Q: The target is the regulatory protein RecX from Alcaligenaceae, with this sequence: MAGSTDDDFEQLAPDAADGQRRGFSRTGPSLKARAIGYLSRREHSRAELQRKLAPHTNPDDPDELTRVLDELEREKWQSNQRFAQSLVHRRAPKKGAAVVVQELRRHGVADDDVAAIHDQLRATEYDRAKAVWLRKFGAPPADSKEYARQMRFLASRGFSPAILRQILGDLDDFLE

The starting minibinder has this one: MSLNQILLEDVKTLMEKRQRAVDYFKERGLTEMAKESERNYKEHEAEKAELERAIAEEEAAAQ

The two are predicted to dock like this:
Amino acid sequence: MAGSTDDDFEQLAPDAADGQRRGFSRTGPSLKARAIGYLSRREHSRAELQRKLAPHTNPDDPDELTRVLDELEREKWQSNQRFAQSLVHRRAPKKGAAVVVQELRRHGVADDDVAAIHDQLRATEYDRAKAVWLRKFGAPPADSKEYARQMRFLASRGFSPAILRQILGDLDDFLE
Amino acid sequence: MSLNQILLEDVKTLMEKRQRAVDYFKERGLTEMAKESERNYKEHEAEKAELERAIAEEEAAAQ
């Protein structure tokens, strides 16, 4: 089952030419009102808003979306910097630096901001990985099969190999 | 600064934006959107209270 609400599309915009909805008819909320609705639930990147608002743009006004996004940023409704901090706060307790940085880049966060965040995440990675390990497993592996299982789990969350070895030890230690 | 303290600041920032959104929608007669924003604000009030309680427990345990 899709875990997200599909409110954005089921309620607003079947968009095929034969199923196109009233985003083009101007009878629904303005682009800005829609964006403020999204932003009131959580921070959004500019790229995210662009994608969510695109189906509701007026095709006769190709610059409308850009003007609205610029206005939202100017009025401090939207900020990629706030989005980035919010994303880090939500993801970092559960994910390693590499995964978080990749997600920030996908959202178009500026390279200098990503680099600074990366340094912060690397500095805390052991403590964050240890907390994830304690919640999921809570006990050292009893054999090589469990060692591989715990290693794969933590690696899948993006924690660096050096950190994983600090938490799980090397192969010889768990065979005892 | 603990993770709970960081999350608390995020919640406070979003609550300010939600109040601003309620005002924006009411001023423009968007009654249903205003109601949704008010519900979201109340959900964050509950989250804020939980985080404040958790922070107080952390501080008591450190004593």
């Amino acid at each position: 089952m899709a875990g997200s609400t599909d409110d954005d599309f089921e309620q607003l915009a079947p968009d095929a030419a034969d199923g196109q909805r009233r985003g083009f008819s101007r009878t629904g909320p303005s682009l800005k009102a829609r964006a403020i609705g999204y932003l009131s639930r959580r921070e959004h990147s500019r790229a995210e808003l662009q994608r969510k608002l695109a189906p509701h743009t007026n095709p006769d006004d190709p610059d409308e979306l850009t003007r609205v996004l610029d206005e939202l940023e100017r009025e401090k409704w939207q900020s990629n910097q706030r989005f980035a901090q919010s994303l880090v706060h939500r993801r970092a307790p559960k994910k390693g630096a590499a995964v978080v940085v990749q997600e920030l880049r996908r959202h178009g966060v500026a390279d200098d901001d990503v680099a600074a965040i990366h340094d912060q995440l690397r500095a805390t990675e052991y403590d964050r990985a240890k907390a994830v390990w304690l919640r999921k497993f809570g006990a050292p592996p009893a054999d090589s099969k469990e060692y591989a299982r715990q290693m794969r789990f933590l690696a899948s969350r993006g924690f660096s190999p050096a950190i994983l070895r600090q938490i799980l030890g090397d192969l010889d230690d768990f065979l005892e | 600064m603990s993770l709970n303290q960081i999350l608390l600041e995020d919640v406070k920032t979003l609550m300010e934006k939600r109040q601003r959104a309620v005002d924006y929608f009411k001023e423009r007669g968007l009654t249903e959107m205003a109601k949704e924003s008010e519900r979201n604000y109340k959900e964050h009030e509950a989250e804020k209270a939980e985080l404040e309680r958790a922070i107080a427990e952390e501080e008591a345990a450190a004593q």

A: All the structures and binding outcomes here are computed predictions, and none is a measurement.

Q: What does the swap M33D do?

A: Met33, in the binder's second helix, rests against the target's Pro29 and Ala33. Replacing it with aspartate gives a predicted loss, so the starting sequence remains the working design. Asp33 makes no lasting contact with RecX, probably because a short, charged side chain is a poor partner for those nonpolar residues.

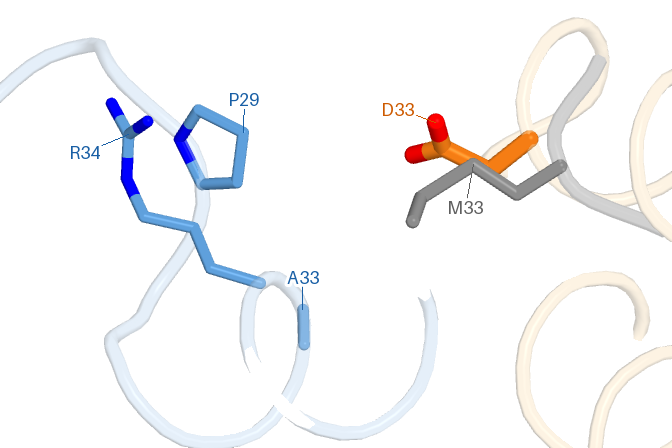
M33D is shown near the target's Pro29, Ala33 and Arg34, with the old side chain in gray, the new one in orange and target residues in blue. Dashes in these pictures mark polar contacts in a single prediction; the description keeps to bonds found in a majority of the models.

Q: How about Y24M?

A: Tyr24, on the binder's first helix, lies across Lys32, Ala33 and Ile36 of a target helix. The predicted loss is large, and the tyrosine stays. This variant cannot be placed on RecX with confidence, so its contacts are unknown. A flexible methionine may be unable to replace the broad, rigid face of an aromatic ring.

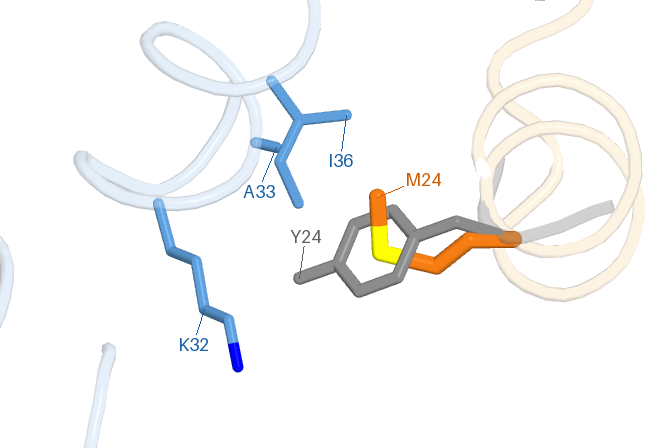
Y24M is shown beside the target's Lys32, Ala33 and Ile36.

Q: What happens with R20F?

A: Arg20, in the first helix, hydrogen-bonds to the backbone of the target's Glu75 and leans on its Trp77. Phenylalanine brings a large predicted loss and is not kept. The ring still meets Trp77 but cannot make the hydrogen bond. Elsewhere, the binder's Leu14 parts from the target's Arg42, and the binder's Lys17 loses both its packing on the target's Leu39 and its hydrogen bond to the Trp77 backbone. This suggests that the arginine helps seat a whole stretch of helix.

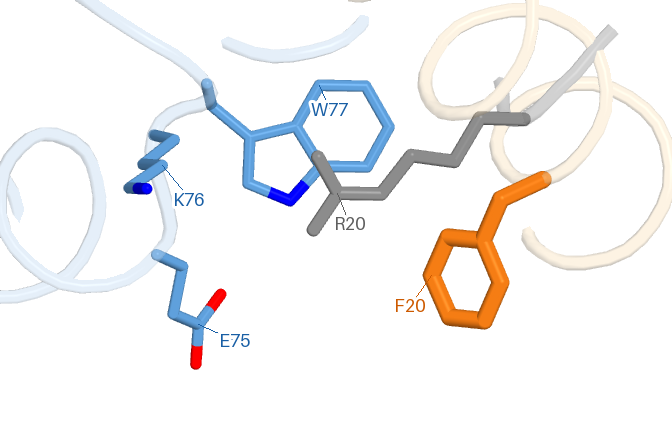
R20F appears with the target's Glu75, Lys76 and Trp77.

Q: And I6K?

A: Ile6 sits early in the first helix, against the target's His89. Lysine yields a predicted gain, and this variant becomes the working design. Lys6 touches the same histidine, while a salt bridge between the binder's Glu36 and the target's Arg41 disappears. The contacts do not explain the gain, though lysine could plausibly pack with its carbon chain and leave its charged tip in water.

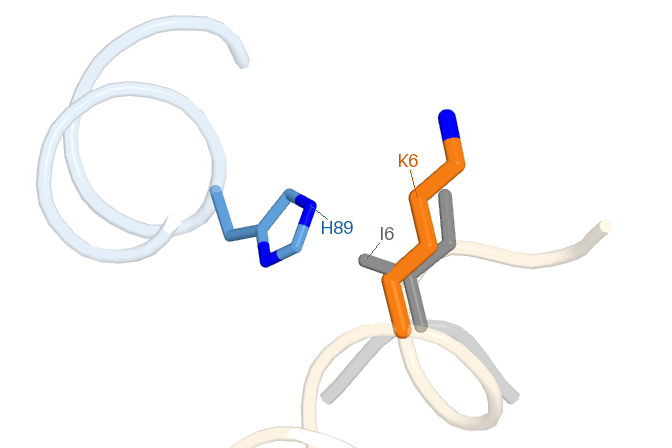
I6K is drawn next to the target's His89.

Q: What comes of A21M?

A: Ala21, in the first helix, sets its methyl group against the target's Trp77. A large predicted loss follows the swap, so alanine is retained. No reliable bound arrangement emerges for the variant. The likely reason is crowding: where a helix approaches the target this closely, a long side chain may hold the two apart.

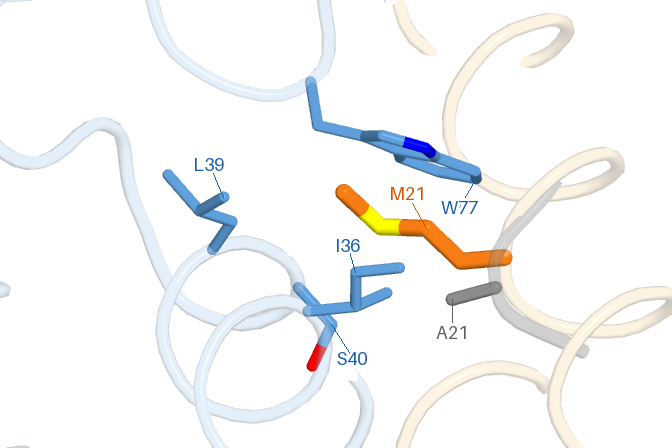
A21M is shown among the target's Ile36, Leu39, Ser40 and Trp77.

Q: How does F25S fare?

A: Phe25, also in the first helix, covers the target's Ala33, Ile36 and Gly37. With serine there is a large predicted loss, and the working design keeps its phenylalanine. Ser25 has no stable contact with RecX, and the binder's Met33 trades the target's Pro29 for Ile36. Alanine and glycine leave a low, nonpolar surface on the target helix, which a ring can probably cover far better than a small polar group.

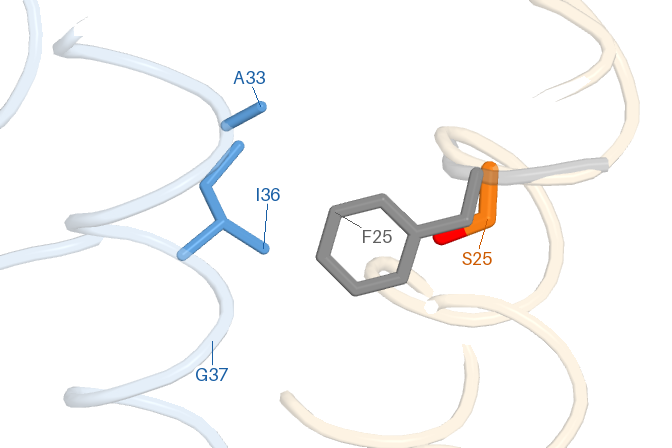
F25S appears beside the target's Ala33, Ile36 and Gly37.

Q: What about the charge reversal E9K?

A: Glu9 is on the first helix and has no consistent partner on the target. Predicted binding is about the same, and the swap is not carried forward. Lys9 finds no partner either, which probably explains why the sign of the charge matters so little here.

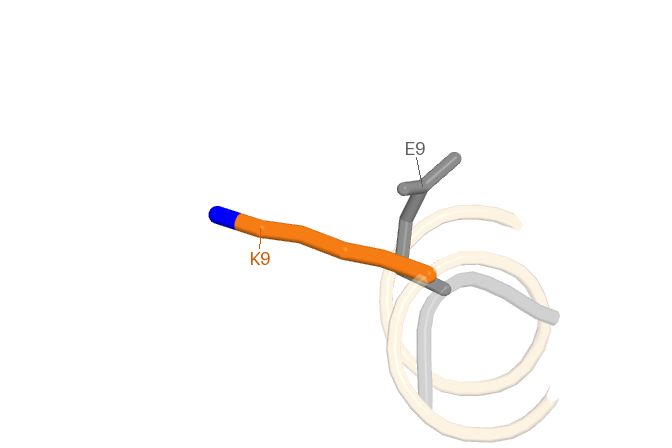
E9K is shown with no target residue near enough to draw.

Q: What does L30I do?

A: Leu30, in the loop between the binder's helices, only grazes the target's Ala33. The prediction is essentially unchanged, so leucine stays. Ile30 grazes the same residue, and such a marginal contact may be indifferent to side-chain branching. The binder's Arg18 also loses its contacts with the target's Ser40 and Arg41, at no evident cost.

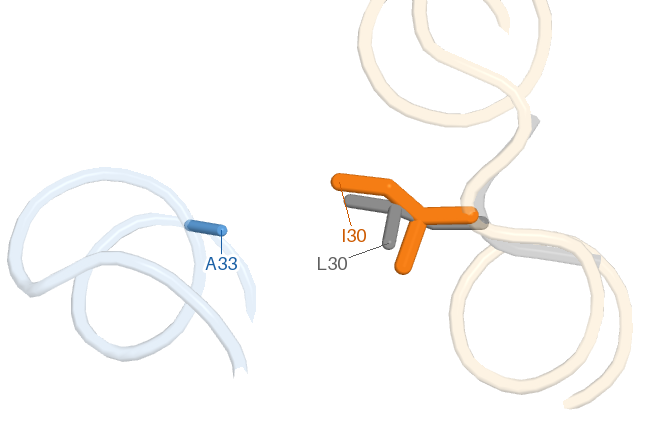
L30I is drawn near the target's Ala33.

Q: And K6R?

A: The working design's Lys6 lies against the target's His89. Arginine produces a predicted loss, so lysine remains. Arg6 still meets His89, and the salt bridge from the binder's Glu36 to the target's Arg41 returns. Positive charge alone therefore seems not to account for the preference for lysine. Isoleucine, lysine and arginine all reach the histidine, and the contacts leave their order unexplained.

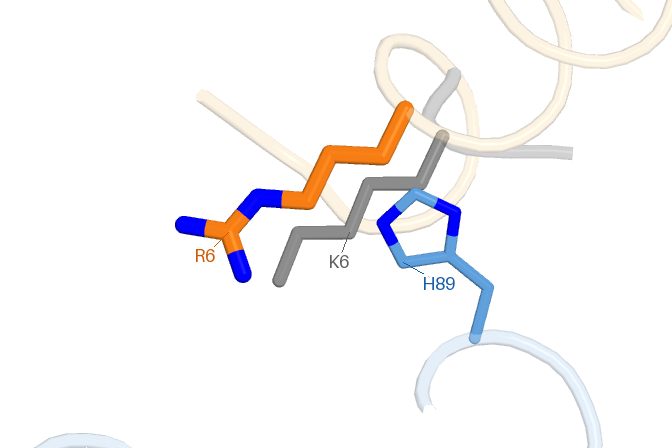
K6R is shown alongside the target's His89.

Q: What happens with R18A?

A: In the working design, Arg18 of the first helix presses on the target's Ser40 and Arg41 and hydrogen-bonds to the backbone of both. The result is a predicted gain, making I6K+R18A the working design. Ala18 only brushes Ser40, but the binder's Asn40 now packs against that serine and hydrogen-bonds to it. The binder's Leu7 also reaches the target's His89, while the binder's Lys17 stops packing against the target's Trp77. Removing a bulky, positive side chain near the target's Arg41 and Arg42 may ease repulsion and let the second helix settle closer.

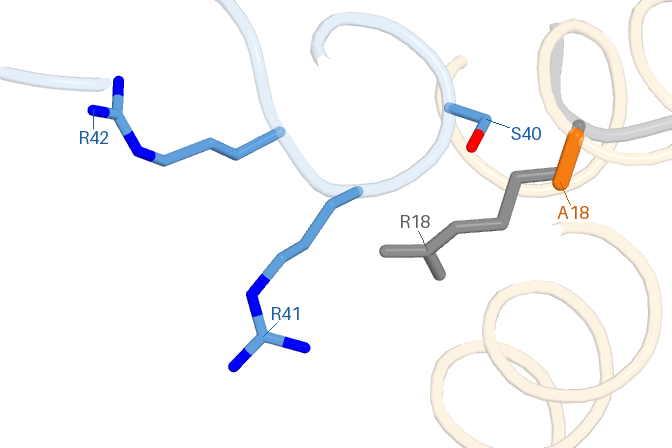
R18A appears with the target's Ser40, Arg41 and Arg42.

Q: How about E47T?

A: Glu47, in the second helix, forms a salt bridge with the target's Arg90. Neither a gain nor a loss is predicted, and glutamate stays. Thr47 has no regular contact with RecX, so the bridge appears to contribute little. That is common when charged groups can interact with water instead.

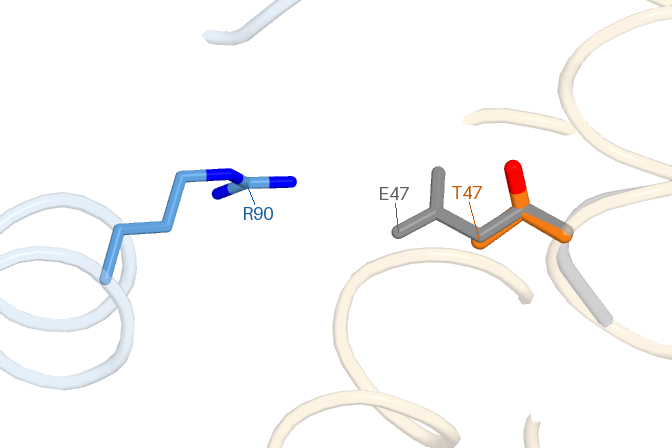
E47T is drawn beside the target's Arg90.

Q: What comes of H44F?

A: His44, in the second helix, hydrogen-bonds to the backbone of the target's Ser40 and rests on its Arg41. The variant comes out level in the prediction and is not adopted. Phe44 keeps the Arg41 contact without the hydrogen bond, while the binder's Asn40 gains a bond to the Ser40 backbone. Either ring seems able to do the packing, and the asparagine may make up for the missing bond.

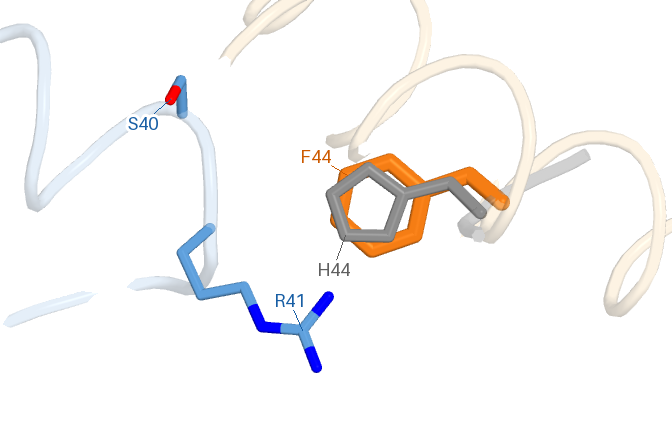
H44F is shown with the target's Ser40 and Arg41.

Q: What does M33L do?

A: The binder's Met33 still sits against the target's Pro29 and Ala33. Predicted binding holds steady, and the working design retains methionine. Leu33 touches both of the same residues. Set beside the loss with aspartate, this suggests that the site needs a nonpolar side chain with enough reach, and that its exact shape matters less.

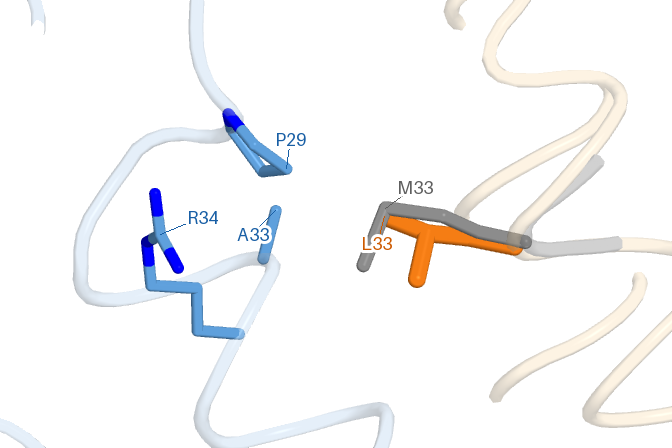
M33L appears near the target's Pro29, Ala33 and Arg34.

Q: And L30F?

A: Leu30 makes only its glancing contact from the binder's loop to the target's Ala33. No real change is predicted, so the swap is left out. Despite its size, Phe30 hardly touches Ala33 either. The position probably lies too near the rim of the interface for extra nonpolar surface to help. The binder's Tyr24 loses contact with the target's Lys32, with no apparent penalty.

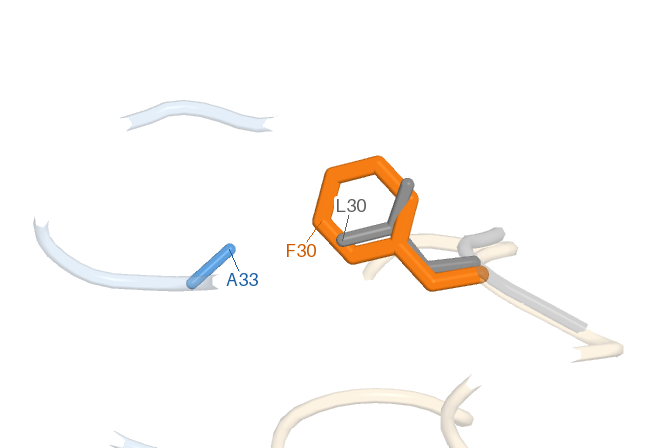
L30F is shown next to the target's Ala33.

Q: How does N40H fare?

A: The binder's Asn40, in the second helix, hydrogen-bonds to the target's Ser40 and nestles against that serine and Arg41. The predicted outcome is neutral, and asparagine stays. His40 reproduces these contacts, and the binder's Ser37 adds a hydrogen bond to the target's Ser40. Both asparagine and histidine can donate and accept hydrogen bonds, which likely makes them interchangeable here.

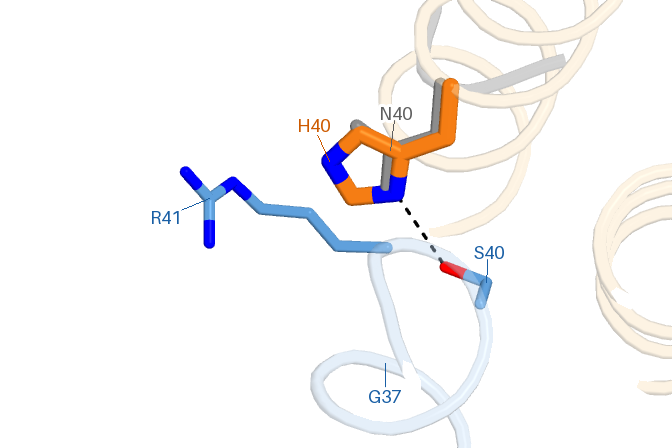
N40H is drawn with the target's Gly37, Ser40 and Arg41.

Q: What about Y24W?

A: The binder's Tyr24 spans the target's Lys32, Ala33 and Ile36. Tryptophan leaves predicted binding about where it is, so tyrosine is retained. Trp24 keeps those contacts and also reaches the target's Trp77, without a clear benefit. Given the large loss with methionine, an aromatic face is probably what counts.

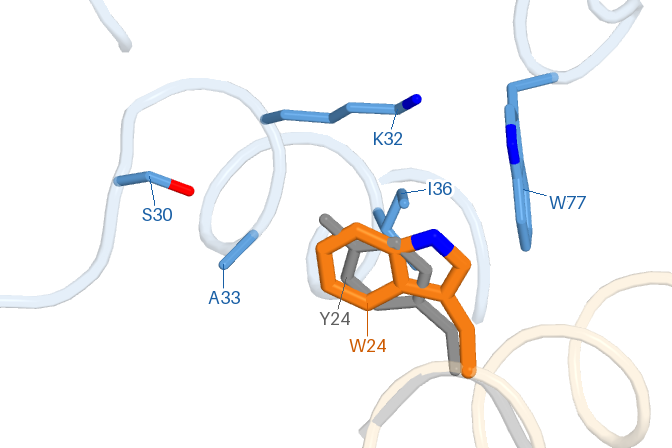
Y24W is shown among the target's Ser30, Lys32, Ala33, Ile36 and Trp77.

Q: Which design ranks best overall?

A: It is I6K+R18A, with a large predicted gain over the start and a confidently modelled interface. Its sequence is: MSLNQKLLEDVKTLMEKAQRAVDYFKERGLTEMAKESERNYKEHEAEKAELERAIAEEEAAAQ

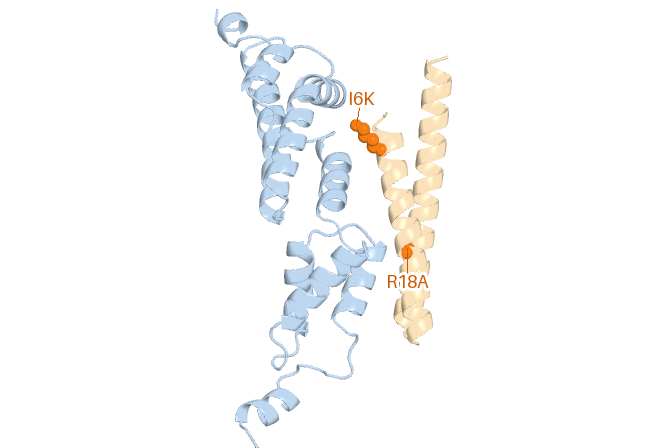
The whole final complex is shown with the target in pale blue, the binder in pale orange and the side chains changed by I6K+R18A as orange spheres.

Q: What does this target want from a binder?

A: The predictions favor a first helix that lays aromatic rings over the target's Ala33 and Ile36, with tyrosine or tryptophan at binder position 24 and phenylalanine at 25. A nonpolar methionine or leucine at 33 extends that patch. Beside the target's Trp77, they favor a small residue at binder position 21 and an arginine at 20 that can bond to the target's backbone. The binder's Asp10, Leu14 and Lys17 also make contacts, including a salt bridge from Lys17 to the target's Glu43, but no variant tests them directly.

Lysine is preferred to isoleucine or arginine at binder position 6, and alanine to arginine at 18, which faces a positively charged stretch of RecX. Binder positions 9, 30, 40, 44 and 47 tolerate the swaps tried. The predictions argue against removing either ring at 24 or 25, adding bulk at 21, giving up the hydrogen bond at 20, or putting a short acidic side chain at 33.